The target was an E2 ubiquitin-conjugating enzyme from a flowering plant (Mesangiospermae), with this sequence: MARGENSESHGSGNVPAAPAAGAASASSGKQAPAAARGADGQSVVRRLQSELMALMMGGDPGVSAFPEGDNIFQWVGTIDGSAATAYEGTSYRLALAFPSDYPYKPPKVRFETPCFHPNVDNHGNICLDILQDKWSSAYDVRTILLSIQSLLGEPNNDSPLNTQAAALWANQEEFRKMVEKLYKPA

Its site was a methionine-rich helical face beside a short strand and loop. The starting design was a 70-residue helical minibinder: SGKEISEEMIFKAIKKNALKWLEFAKFMAKQNGLKYLFKDSKTDEERFEQLEKVFRTPEFQKLMEEVAAN

Modelled complex:
């Protein structure tokens, strides 16, 4: 499968040796744009460590995250449902997987705890613009978690990933019952 | 930076959530070759005392300063 993430000629693929000379104009961008390639690896780690420290110092109600095991590039996040929403009283676990070119690309974020929501599919994938085309390198894990927390109470019904949840949203009493029915705390 | 994280701010945060700060400190130490700063501990009181001692070491303070300098 192509996941369709290679809209640029700079895919995450291989970077072979120098292009062959002479025959054709076929060329590929073999070289990563190098500004601090070795330092990018260390700077990504330091950036993530700094974000972890900021989360430890911060007091954002209902959100937290921490690396899974010894892997700074894979985190577990926790989001509590906000009061006065159908998700009040819930706590959801999420997986965050950081690419090697973070923060220039967003992490992949998905729900591990089943979450009944118009913008979350059966596999826990999340449709949220800041995780895709509206990502900014100025965003961070805190922003992501707060944004997903907000999304729980304010779905985007224009292009749902869960049509049952989108259809039920207009009836908040039935929606809340469905959230409660499908919520399986870790 | 315009505002630096002081030792007092860290210890105040540790008092609010000592177990989570212990997990953080152990993770950071392991990632940076400082795991030797931790000894076995059996009570929460020992864990809190150890955590505070680790945060006062020059090695760990230097690490925290480097991390905060982003």
């Amino acid at each position: 499968m192509a996941r369709g993430e290679n809209s640029e000629s700079h895919g995450s693929g291989n970077v072979p040796a120098a292009p062959a000379a002479g025959a054709a104009s076929a060329s590929s961008g073999k070289q990563a744009p190098a500004a601090a390639r070795g330092a990018d690896g260390q700077s990504v780690v330091r950036r993530l460590q700094s974000e972890l420290m900021a989360l430890m110092m911060g007091g954002d109600p209902g959100v937290s995250a921490f690396p899974e095991g010894d892997n700074i590039f894979q985190w577990v996040g926790t989001i509590d449902g906000s009061a006065a929403t159908a998700y009040e009283g819930t706590s959801y676990r999420l997986a965050l997987a950081f690419p090697s070119d973070y923060p220039y690309k967003p992490p992949k974020v998905r729900f591990e705890t089943p979450c009944f929501h118009p913008n979350v599919d059966n596999h826990g994938n999340i449709c949220l613009d800041i995780l895709q085309d509206k990502w900014s390198s100025a965003y961070d894990v805190r922003t992501i978690l707060l944004s997903i927390q907000s999304l729980l109470g304010e779905p985007n019904n224009d292009s749902p990933l869960n049509t049952q949840a989108a259809a039920l949203w207009a009836n908040q009493e039935e929606f809340r019952k469905m959230v409660e029915k499908l919520y399986k705390p870790a | 930076s315009g505002k630096e994280i002081s030792e007092e701010m860290i210890f105040k945060a540790i008092k609010k959530n000592a177990l989570k700060w212990l997990e953080f400190a152990k993770f950071m130490a392991k990632q940076n070759g400082l795991k030797y700063l931790f000894k076995d501990s059996k009570t929460d009181e020992e864990r809190f005392e150890q955590l505070e001692k680790v945060f006062r070491t020059p090695e760990f303070q230097k690490l925290m300063e480097e991390v905060a300098a982003n």

The binder's second helix laid W21, F24 and F27 across a hydrophobic patch formed by target L52, M53, M56, M57, F66, P67 and I72. At the edges, binder K30 and E66 formed salt bridges with target D70 and R46, respectively. All structures and binding effects described here were computed, not measured.

The first step made the binder edits E23Y, F24I and V67T. E23 had touched target F66, F24 had covered target L52, M53 and M56, and V67, in the fourth helix, had met target Q49, S50 and M53. Against the start, the edits were predicted to leave a far poorer binder. No reliable pose emerged, although isoleucine may have been unable to replace the broad ring of F24.

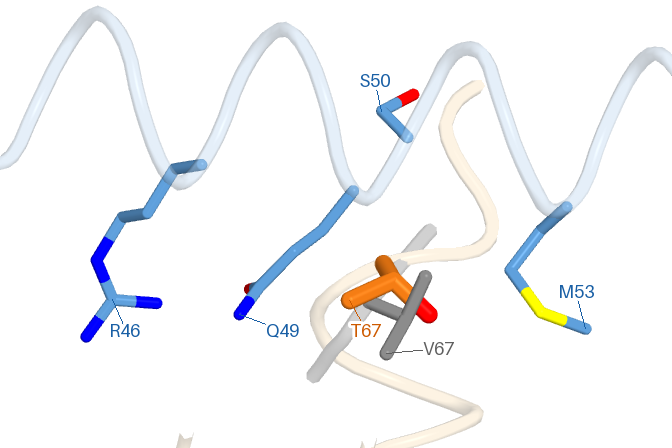
V67T is shown near target Q49, S50 and M53, with the old side chain gray, the new orange and target residues blue. Dashes in these pictures mark polar contacts in a single prediction; the description keeps to bonds found in a majority of the models.

The second step combined K20R, F24Y and K35L. K20 had rested on target M56 and F24 on the central patch, while loop residue K35 had no lasting contact. Their computed effect was to reduce binding greatly. R20 hydrogen-bonded to the backbone of target L55 and M56, Y24 kept the old partners, and E23 lost target F66. Burying a hydroxyl among nonpolar side chains may have been costly.

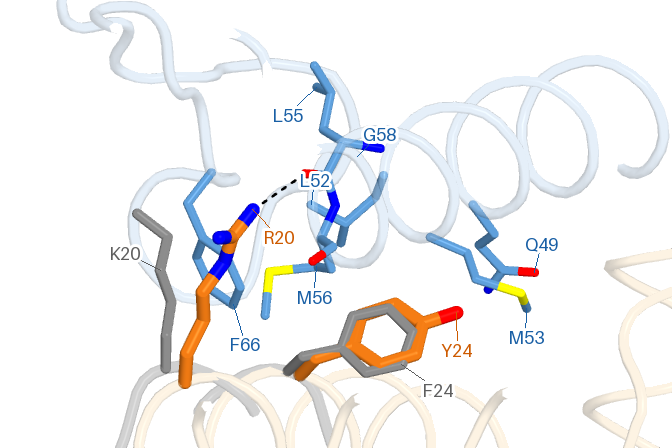
F24Y and K20R are shown with target L52, M53, L55 and M56.

Next came A13I, T43D and V67I. Loop residue A13 had touched target M57, T43 had no steady partner, and V67 had lain against the target helix. Predicted engagement waned. I67 kept the same neighbours, but the binder shifted, and both its M9 and I13 lost target M57, perhaps because of the added bulk.

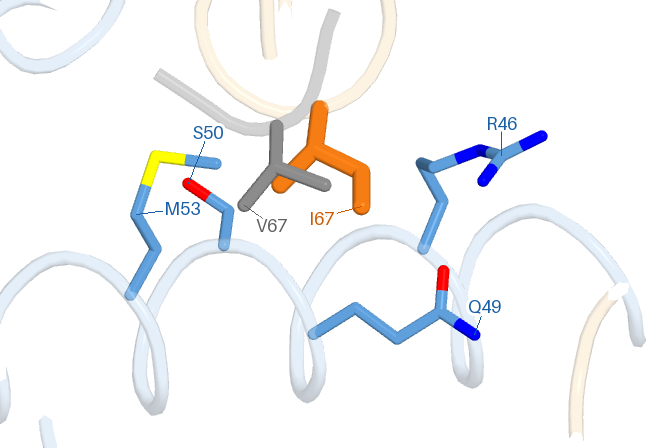
V67I is shown with target R46, Q49, S50 and M53.

The fourth step introduced K20L, Q31K, L63A and E66K. K20 had touched target M56, Q31 had hydrogen-bonded to the backbone of target D70, and L63 had grazed target R46, the partner of E66. In the model, the variant looked like a much worse binder than the start. It had no dependable pose, but repulsion between K66 and target R46 was a plausible contributor.

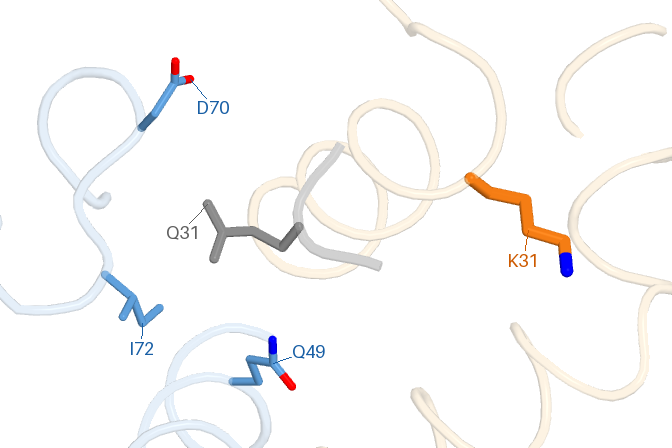
Q31K is shown with target Q49, D70 and I72.

The fifth step paired K20R and E23W, at second-helix positions that had touched target M56 and F66. The predicted consequence was improved binding, and this became the best design so far. In a shifted pose, R20 met target F66, while W23 spread over target F66, P67 and D70 and hydrogen-bonded to D70 and the G69 backbone. An indole offers both a broad face and a hydrogen-bond donor, which may have suited this edge, though neither edit was tested alone.

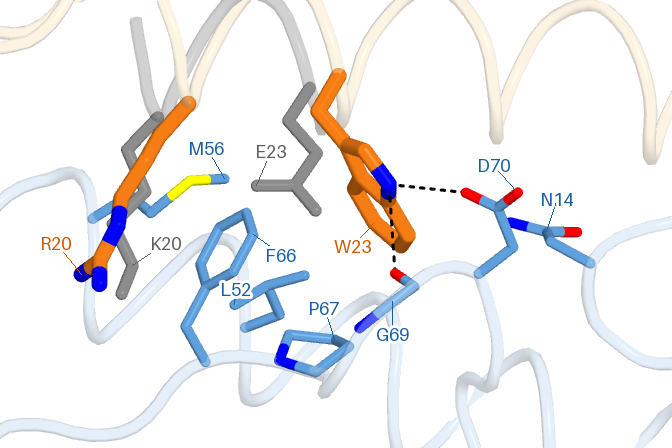
E23W and K20R are shown with target M56, F66, P67, G69 and D70.

On that background, the sixth step made A13E, Q31N, N32L and E66R. A13 had touched target M57, Q31 had brushed target V45 and Q49, and N32 and E66 had made polar bonds to target R46. With these edits, the binder was expected to bind far less avidly. No trustworthy pose was found. Removing two partners of R46 and placing a positive charge beside it probably contributed.

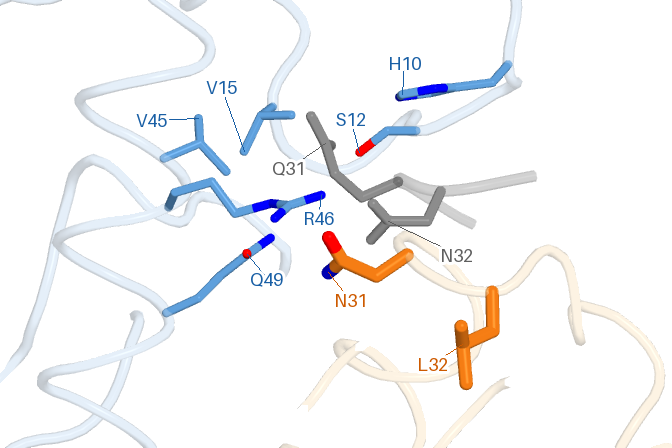
Q31N and N32L are shown with target V45, R46 and Q49.

The seventh step tried F27I, E66Y, A68F and N70W. F27 had been lying on target V45, Q49 and I72, A68 had grazed target M53, and E66 and N70 had met target R46. Against the best design so far, the prediction was a far poorer binder. It docked differently, with I27 on target F66 and P67, F68 on target M53, and Y66 and W70 on target R46. Aromatic packing apparently did not make up for the lost salt bridge and F27 ring.

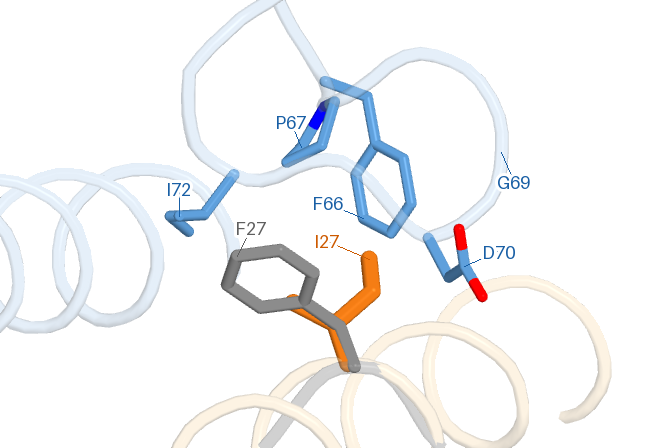
F27I is shown with target F66, P67 and I72.

The eighth step brought Q31M, E66L and V67M. Q31 had only skimmed the target, E66 had paired with target R46, and V67 had sat against target R46, Q49 and S50. The modelled effect was a large reduction in binding. M31 reached target I72 and M67 kept the valine's contacts, but L66 scarcely met R46, again suggesting that the salt bridge mattered.

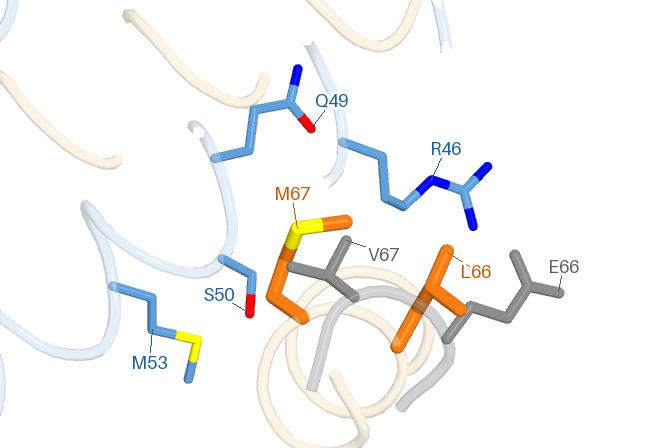
V67M and E66L are shown with target R46, Q49, S50 and M53.

The ninth step made F24K, K30R, N32A and N70I. F24 had covered the central patch, K30 by now had no steady partner, and N32 and N70 had contacted target R46. Computed engagement fell sharply, and the binder could not be placed with confidence. A charge at the hydrophobic centre was one likely cause.

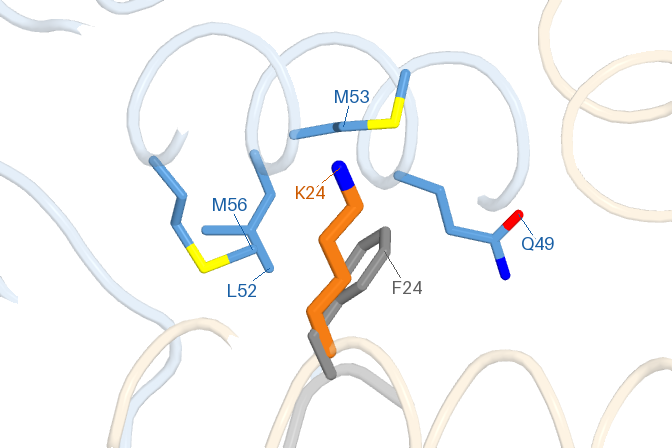
F24K is shown with target L52, M53 and M56.

The tenth step combined I10L, A18P, R20P and W23E. I10 had touched target M57, R20 target F66, and W23 the target's strand and loop, while A18 had no regular contact. The variant looked, by prediction, like a worse binder than the best design so far. The pose shifted, leaving L10, P20 and E23 with only glancing contacts. Proline lacks a backbone amide hydrogen, so two of them may have weakened the second helix.

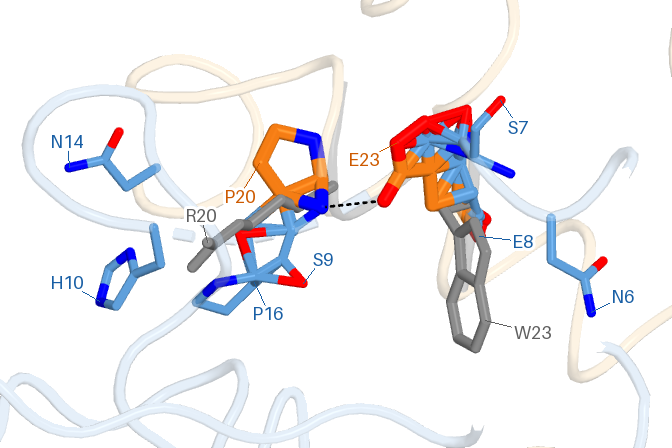
W23E and R20P are shown with target residues including H10, N14 and P16.

The eleventh step joined W23E to K39G, F48Y and E52K. Of the old residues, only W23 had held the target, around F66 and D70. The computed consequence was that binding held about level, and the edits were not kept. E23 hardly reached target F66, but F27 settled onto target L52 and F66, possibly compensating for the indole.

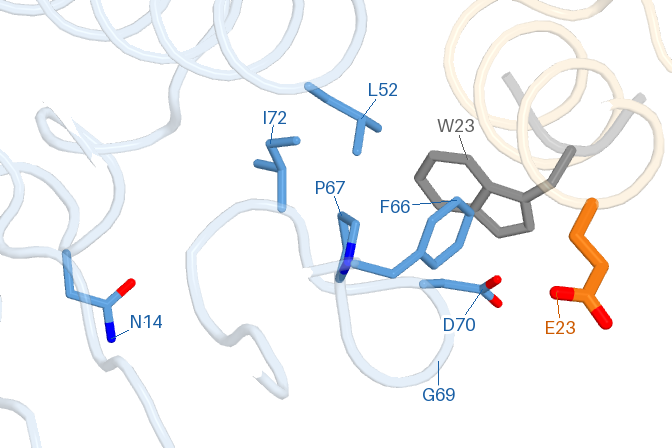
W23E is shown with target F66, P67, G69 and D70.

The twelfth step tried A13I, R20M and L37D. A13 had touched target M57 and R20 target F66, while loop residue L37 had no steady contact. With these edits, the binder was expected to bind less avidly. I13 kept target M57, M20 only brushed target M56 and F66, and W23 lost its bond to target G69. Losing the arginine or putting a charge in the loop could have been responsible.

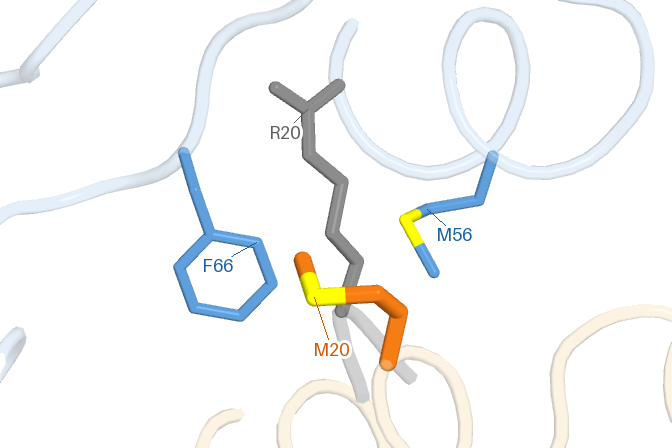
R20M is shown with target M56 and F66.

The thirteenth step made E8K, A18I and W23E. E8 and A18, in the first two helices, had no lasting contacts, whereas W23 had covered target F66, P67 and D70. The edits were predicted to leave a better binder, which became the best design so far. E23 barely met target F66, but in the shifted pose I10 reached target M53, and R20 lay on target M56 and hydrogen-bonded to the target A65 backbone. Since W23E had also accompanied worse and unchanged outcomes, the other edits may have helped indirectly.

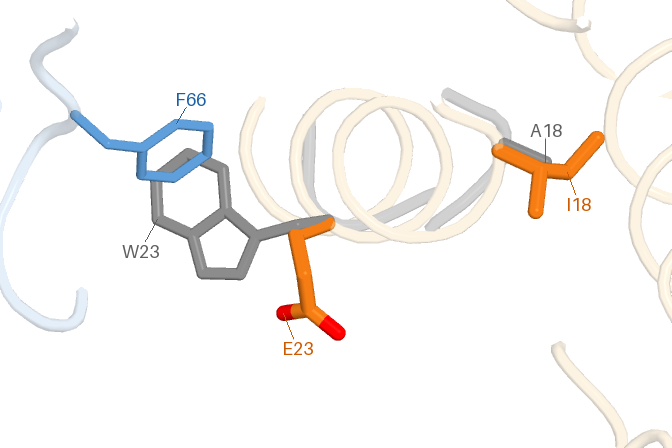
W23E and A18I are shown with target F66.

From there, the fourteenth step introduced S6T in the first helix and A13I, I14T and L37I in loops. Only A13 had steadily touched the target, at M57. The modelled effect was to improve binding, and all four were carried forward. None of the new side chains made a steady contact. Binder M9 and V67 gained target M53 as I10 and W21 lost it, K12 gained target M57, and R20 lost its bond to target A65. These exchanges did not clearly explain the gain.

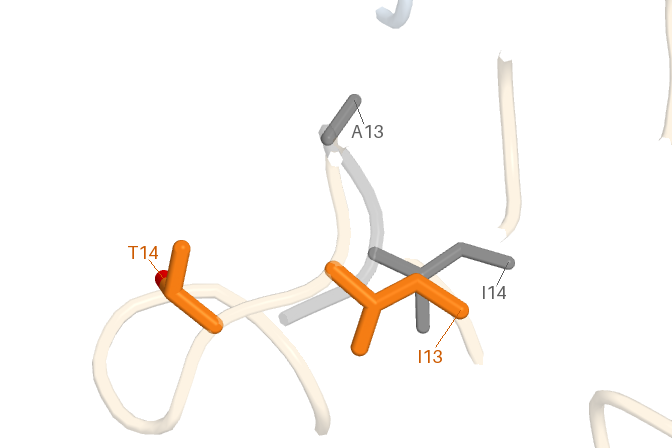
A13I and I14T are shown, with no target residue near enough to draw.

The fifteenth step made F27Y, M64T and A68W. F27 had nestled among target L52, F66, P67, D70 and I72, while M64 had rested on target M53 and A68 had grazed it. Predicted engagement weakened. Y27 lacked the contact with target F66, T64 stayed on target M53, and W68 reached target M53 and M57 as binder M9 lost M53. The new hydroxyl or the bulky indole may have disturbed the fit.

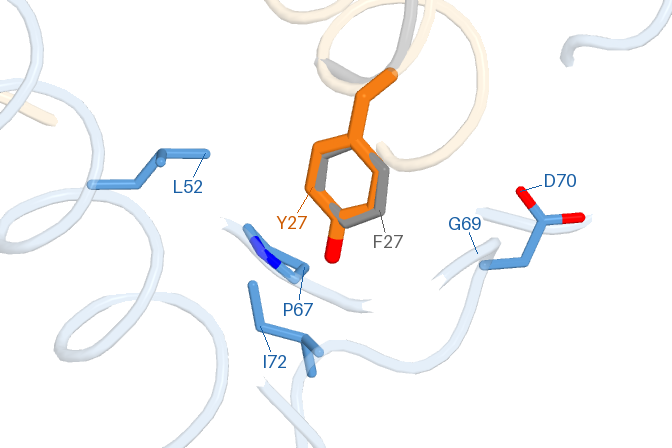
F27Y is shown with target L52, P67, D70 and I72.

The best design overall came from the fourteenth step and carried S6T, E8K, A13I, I14T, A18I, K20R and L37I. It had a confidently modelled interface and was predicted to bind far better than the start. Its sequence was: SGKEITEKMIFKITKKNILRWLEFAKFMAKQNGLKYIFKDSKTDEERFEQLEKVFRTPEFQKLMEEVAAN

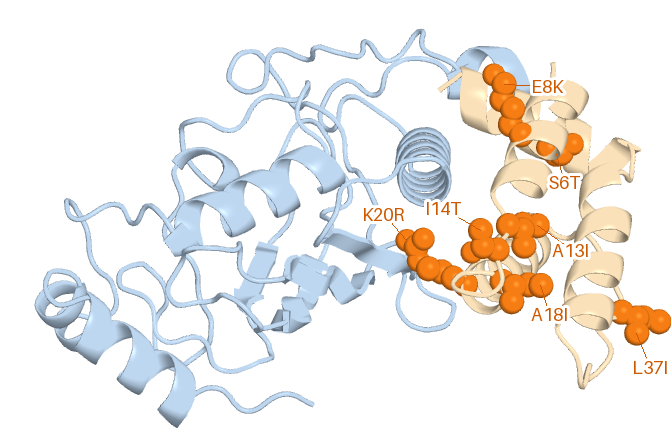
The final complex is shown with the target pale blue, the binder pale orange and side chains that differ from the start as orange spheres.

The predictions favored an aromatic centre on the binder: W21 on target M56 and M57, F24 on target L52, M53 and M56, and F27 among target L52, F66, P67 and I72. Binder M9, K12, R20, M64 and a compact V67 completed the cover of the target's methionines. At the rim, they favored complementary polar groups, with binder N32 and an acidic E66 facing target R46, and a basic K30 facing target D70. The gains kept this core and came with edits around it, often at positions without direct contact. The changes to avoid, each seen only alongside other edits, were replacing either central phenylalanine, even with tyrosine, removing the acid at binder position 66, exchanging V67 for a larger or more polar residue, and putting proline in the second helix.